# Mutations at the interface of a minibinder and a VapC toxin

The target was a VapC family toxin from a type II toxin-antitoxin system of Salinisphaera, or possibly one domain of that protein. The binding site was a largely helical surface, bordered by loops and strands, that mixed hydrophobic and charged side chains.

Target sequence: MLFWDACAVIYFVDNIEPWASRLSARLLELDSRFSGHAVSELSLLECRIKPLREQNAAVLAAYDRFFSRKDLLQVPVNKAVILEAARVRAAYNLKTPDAFQAASALSLAGEVLFVTNDRCFDKVLGLRTEIIE

Starting binder, 70 residues: MTFEELKRLYERLERVIDRRGRRGGSLRIFRDQVARFLYAEAADVPIPDGALRRFAVLERHLDEIDAADA

The two are predicted to dock like this:
Amino acid sequence: MLFWDACAVIYFVDNIEPWASRLSARLLELDSRFSGHAVSELSLLECRIKPLREQNAAVLAAYDRFFSRKDLLQVPVNKAVILEAARVRAAYNLKTPDAFQAASALSLAGEVLFVTNDRCFDKVLGLRTEIIE
Amino acid sequence: MTFEELKRLYERLERVIDRRGRRGGSLRIFRDQVARFLYAEAADVPIPDGALRRFAVLERHLDEIDAADA
């Protein structure tokens, strides 16, 4: 399972370089090893803030299409994830949104690769990271 | 990249996705990105440079798949 941090979703959907191209290349390389894609439901909030503020209907529609995919697993922000995010934040001093992203990925069973551009996730025990440099 | 080139890329993606079956979850995501620009074009609105670079990456990857499947 490839779990996308909110920043990865933003870079991919909004075509923000250099990360959009680097993420694209890496996603294609990993496609033979990882067959599924997941996000946190919190990423709905994080992705929509800037385009809502800017009244960018085209980008909002692009996020709506991305999050409407049937083959995208959306991890709910439930009580278990909230408690895990609190523990992760306390243990690793992550900002609250980052702690939710990490907690959501940690809640998944099986092999999970956490896709991000932020090395702050490298310190989280049990979280396998793919850093887009 | 012209509309015709983008349409050919979309059709190529569909053929590769059909051939790969359950594999190619990323290819389906990329197909949606190509469709976004293919069907949103309404009066010579240019494709962003970032999207063009991503489509070039995608085309190279499809070449690798076709070579491996040959």

All structures and binding changes described here were computer predictions, not measurements. In the starting model, binder helix 2 laid I29 and F30 against target F12, while L58 and H61 of helix 3 covered target L28.

## 1. R8A

Introducing R8A produced no shift in predicted binding. Neither side chain at this helix 1 position engaged the target consistently. Binder R54 lost its packing against target S24, at no apparent cost.

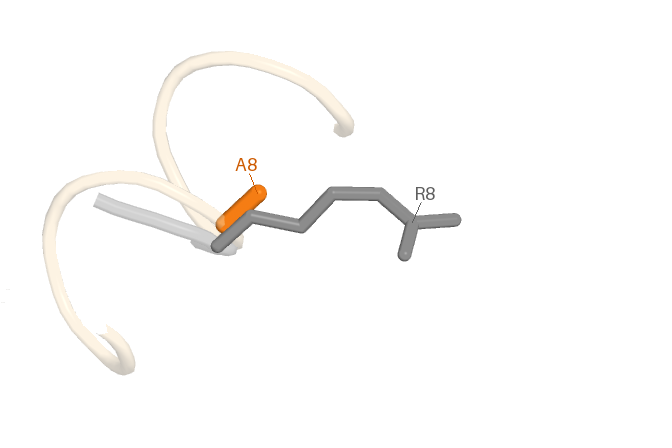
R8A, with the old side chain gray and the new orange; target residues, blue in these close-ups, are too distant to appear. Throughout, dashed lines are the polar contacts of just the one model drawn; the description keeps to bonds found in a majority of the models.

## 2. E59S

E59S, modeled in helix 3, appeared to leave binding unaffected. Neither glutamate nor serine had a stable target partner, which probably made the charge dispensable.

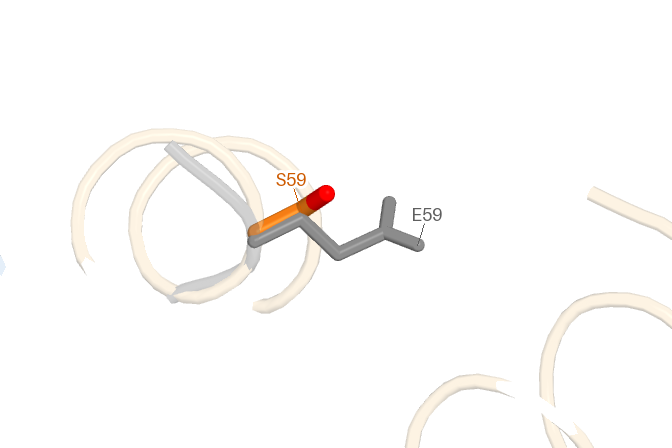
E59S, with no target residue near enough to draw.

## 3. I29V/R53K/H61K

With I29V/R53K/H61K in place, the binder was predicted to underperform the running best, still the starting design. Previously, I29 in helix 2 had nestled against target F12, H37 and R69. In helix 3, R53 had formed a salt bridge with target E17, and H61 had touched target L28. The variant could not be placed reliably. Valine may have underfilled the space at 29, but no mutation could be blamed individually.

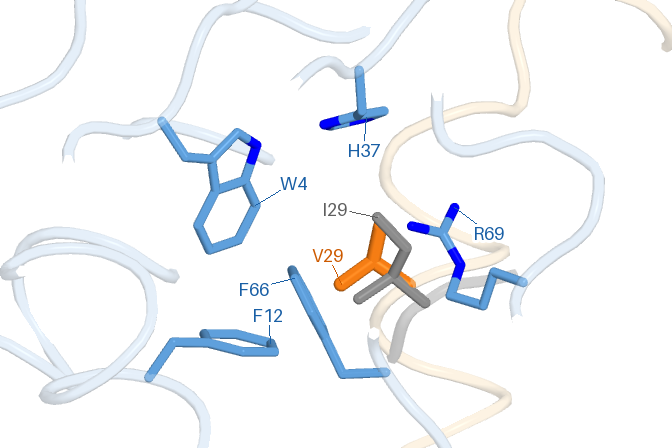
I29V amid target W4, F12, H37, F66 and R69.

## 4. A51H

Introducing A51H left computed binding about the same. In helix 3, histidine rested against target N15, which alanine had only grazed. Binder S26 gained contact with target L27, but binder R28 and R36 lost hydrogen bonds, so gains and losses may have cancelled.

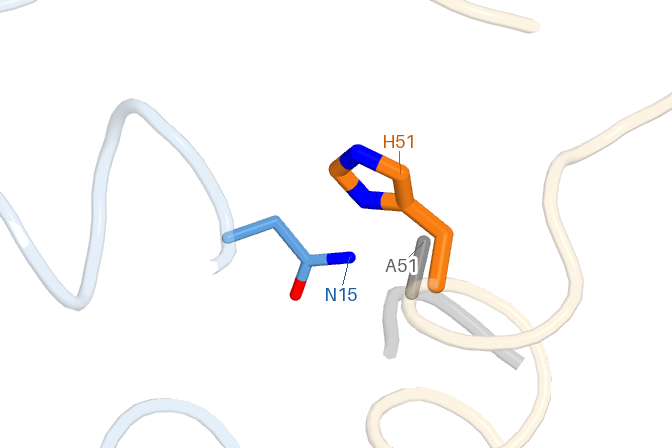
A51H beside target N15.

## 5. R28K/F30D/Q33R

R28K/F30D/Q33R, modeled in helix 2, appeared to impair binding severely. R28 had made a backbone hydrogen bond to target R69, F30 had lain among target F12, S24 and L28, and Q33 had touched F12. No trustworthy arrangement emerged for the variant. Burying aspartate in a mostly hydrophobic patch was a plausible penalty, although F30D was not tested alone.

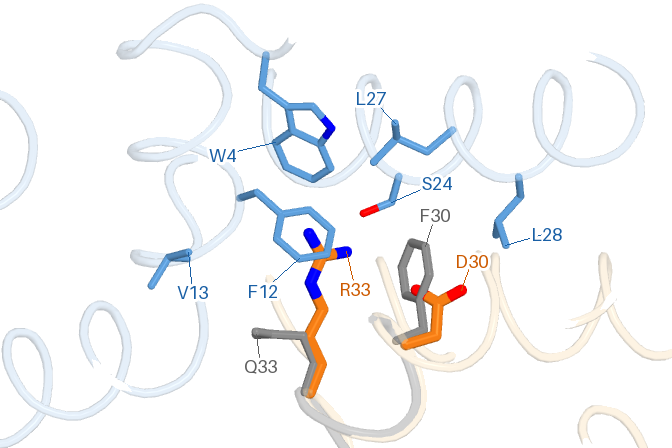
Q33R and F30D, laid onto the earlier design's pose, near target F12, V13, S24, L27 and L28.

## 6. A51V

With A51V in place, the binder outperformed the running best in the prediction and replaced it. Valine, like histidine, reached target N15. Binder F30 gained contact with target L27, Q33 a hydrogen bond to N15, and R54 a salt bridge with E17, although helix 3 lost some contacts with target F12, E17 and A25. The compact valine may have filled the gap without disturbing helix 2 as histidine had.

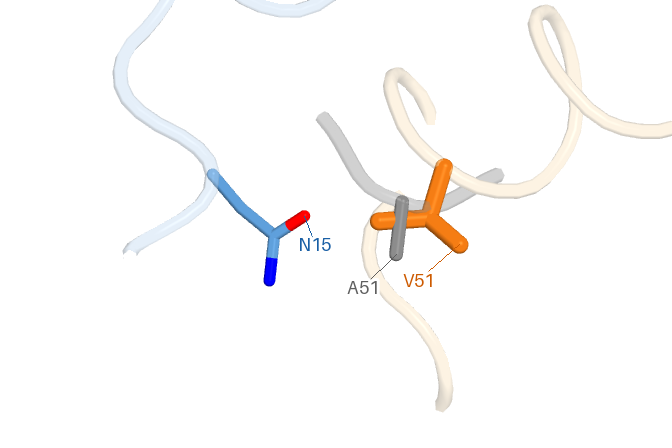
A51V beside target N15.

## 7. R28K

Introducing R28K alone did not shift predicted binding. The hydrogen bond to target R69 persisted, as expected for one made through the binder's backbone. This candidate was therefore not kept, but it made R28K an unlikely cause of the decline in candidate 5.

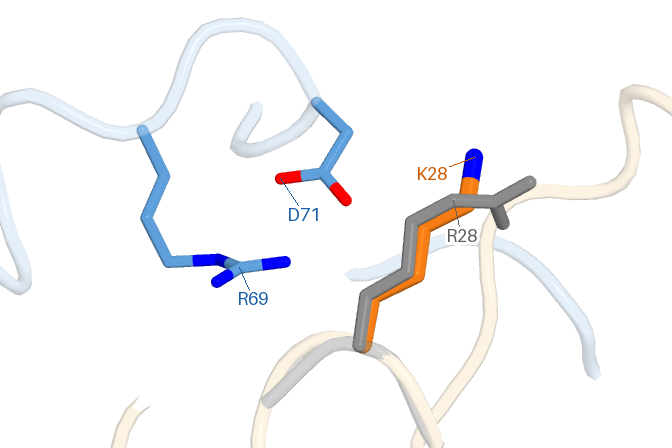
R28K near target R69 and D71.

## 8. S26T

S26T, modeled at the start of helix 2, appeared to enhance binding greatly and joined A51V in the running best. Serine had hydrogen-bonded to target D31 and H37. Threonine kept a hydrogen bond to H37 and pressed against target L27 as well as D31. Binder H61 now hydrogen-bonded to D31, and binder R28 paired with target D71 while approaching the like-charged R69. The added methyl group probably supplied hydrophobic contact without sacrificing the hydroxyl.

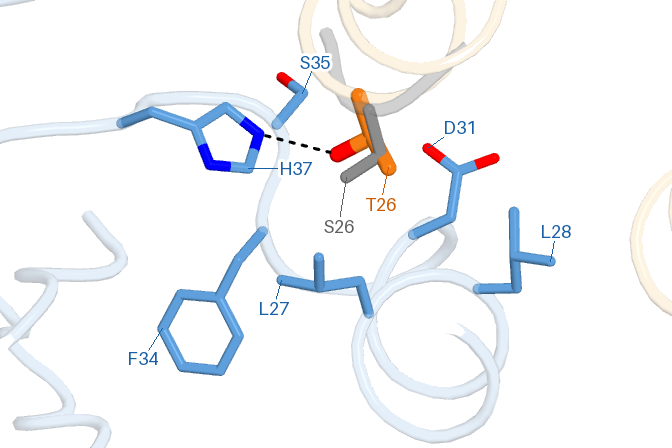
S26T among target L27, L28, D31 and H37.

## 9. V45I

With V45I in place, computed binding matched the running best. This loop position had no lasting target contact with either side chain. Binder R28 no longer approached target R69, without evident benefit.

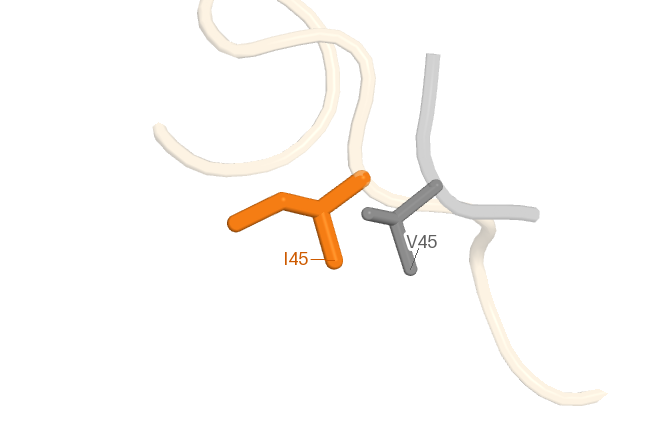
V45I, with no target residue within drawing range.

## 10. Q33R

Introducing Q33R alone brought a decline in predicted binding. Arginine retained glutamine's contact with target F12 and hydrogen-bonded to the F12 backbone and to target N15. These contacts did not explain the loss, though burying a charge beside an aromatic ring may have cost more than the bonds returned.

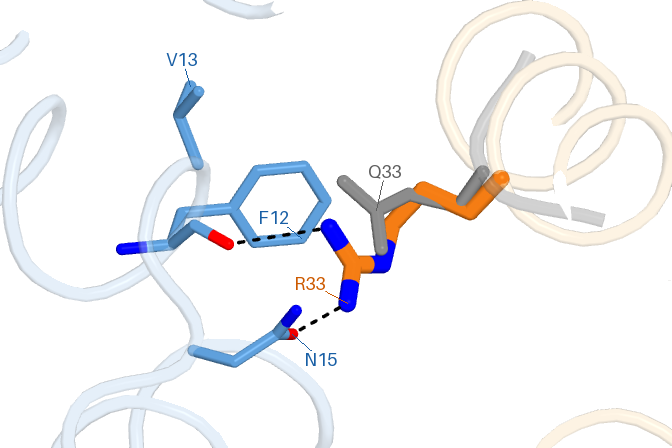
Q33R beside target F12, V13 and N15.

## 11. R23N

R23N, modeled in the loop before helix 2, appeared to leave binding unaffected. Arginine had hydrogen-bonded to the backbone of target S32, whereas asparagine only brushed target D31 and S35. That peripheral bond seemed to contribute little.

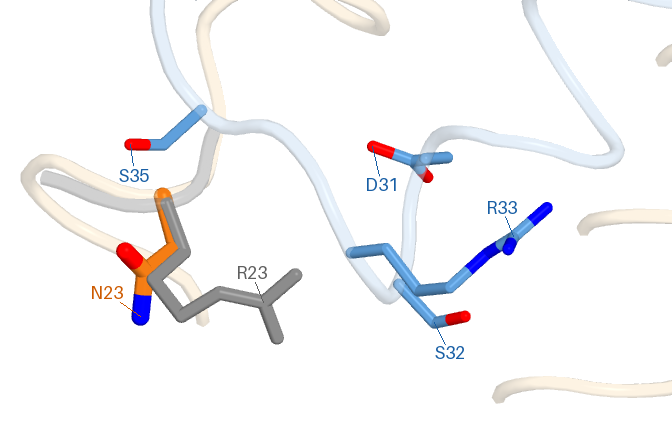
R23N near target D31, S32, R33 and S35.

## 12. R36Q

With R36Q in place, the binder was predicted to match the running best. In helix 2, arginine had hydrogen-bonded to the backbone of target V13 but sat near the positive target R65. Glutamine merely skimmed target A62 and R65, so relief of repulsion may have offset the lost bond.

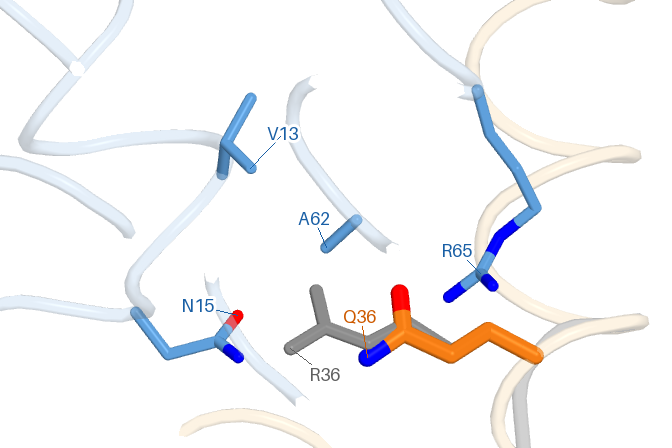
R36Q near target V13, N15, A62 and R65.

## 13. R53L

Introducing R53L made no appreciable difference to modeled binding. By this stage, R53 in helix 3 no longer held target E17 steadily, and leucine found no partner either.

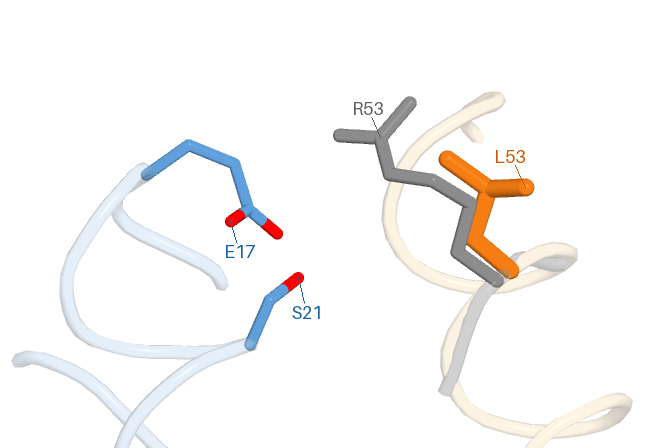
R53L near target E17 and S21.

## 14. R20E/L27E/V57L

R20E/L27E/V57L, once modeled, appeared to impair binding. R20E removed a salt bridge from helix 1 to target D31, and L27E replaced a lightly touching helix 2 leucine with a negative charge near that same aspartate. In helix 3, L57 reached target A25, where valine had only skimmed L28. Binder T26 and I29 also gained contacts, with target D31 and W4 respectively. Unfavorable charge around D31 probably outweighed these gains, but the mutations were not separated.

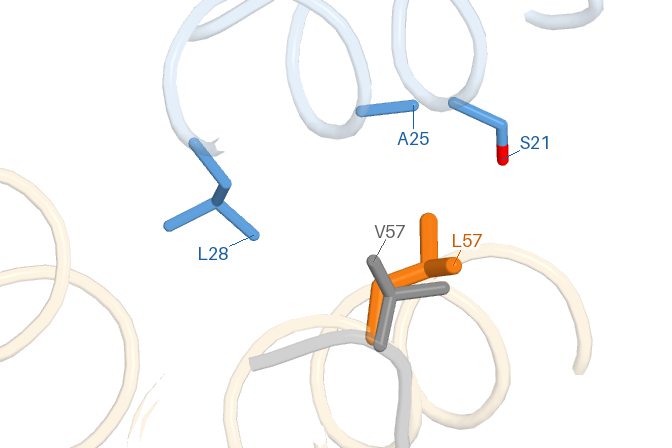
V57L near target S21, A25 and L28.

## 15. D44G

With D44G in place, the binder was predicted to outperform the running best, and the mutation was carried forward. Neither residue at this loop position held onto the target, so contacts offered no explanation. Glycine may have eased the turn between helices 2 and 3.

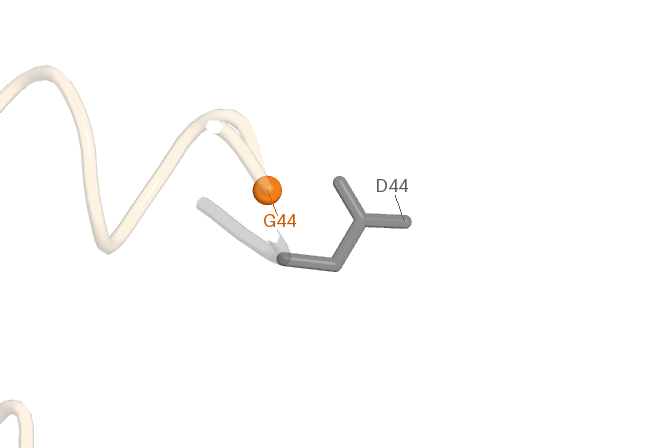
D44G, with no target residue close enough to show.

## 16. E14D/R28E/Q33L

Introducing E14D/R28E/Q33L improved predicted binding, and all three were retained. Position 14 in helix 1 remained out of contact. E28 kept the backbone hydrogen bond to target R69 but gave up arginine's salt bridge with D71. L33 only grazed target F12, losing glutamine's packing and backbone hydrogen bond there. Elsewhere, binder R20 and R23 engaged target S32, T26 added a backbone hydrogen bond to H37, and R54 lost its salt bridge with E17. A negative charge near R69 or an uncharged residue near F12 might have helped, but no mutation was isolated.

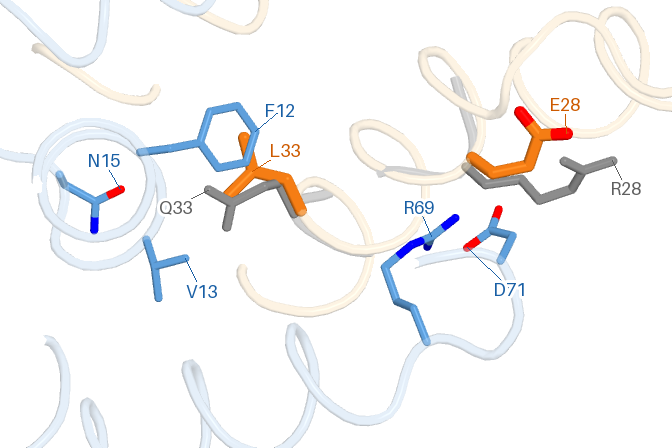
R28E and Q33L near target F12, V13, N15, R69 and D71.

## The resulting design and the target's preferences

The best design overall was candidate 16, carrying E14D/S26T/R28E/Q33L/D44G/A51V. It was predicted to bind far better than the starting design, with a confidently modeled interface.

Final sequence: MTFEELKRLYERLDRVIDRRGRRGGTLEIFRDLVARFLYAEAAGVPIPDGVLRRFAVLERHLDEIDAADA

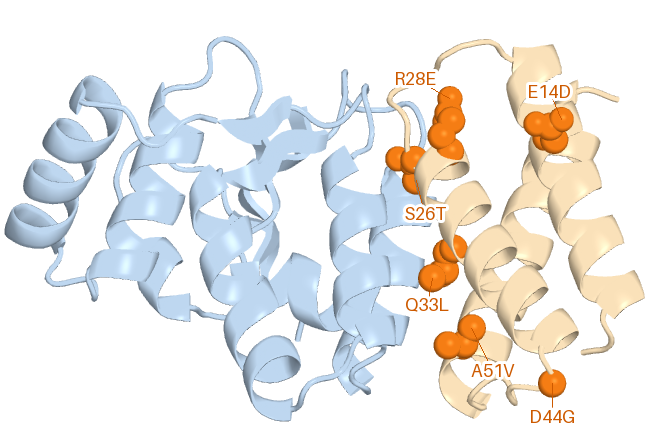
The final complex, with the target pale blue, the binder pale orange and the side chains differing from the start as orange spheres.

The predictions favored a hydrophobic center, with binder I29 and F30 against target F12, and F30 and L58 against target L28. The clearest gains at the interface came from small branched side chains: threonine at 26, combining a hydroxyl for target H37 with packing against L27, and valine at 51 beside target N15.

Around this center, the models favored complementary polar groups. Binder R20 and H61 met target D31, binder R22 paired with D71, and binder D32 paired with R69. Binder R54 hydrogen-bonded to target F12, N15 and S24. These roles, like those of I29, F30 and L58, were inferred from structures or combined mutations. Position 28 tolerated either charge, positions 23, 36 and 53 accepted uncharged replacements, and glycine was preferred to aspartate at loop position 44.

The predictions argued against arginine at 33 and, less certainly, against shrinking I29, making position 30 acidic, or placing negative charge near target D31.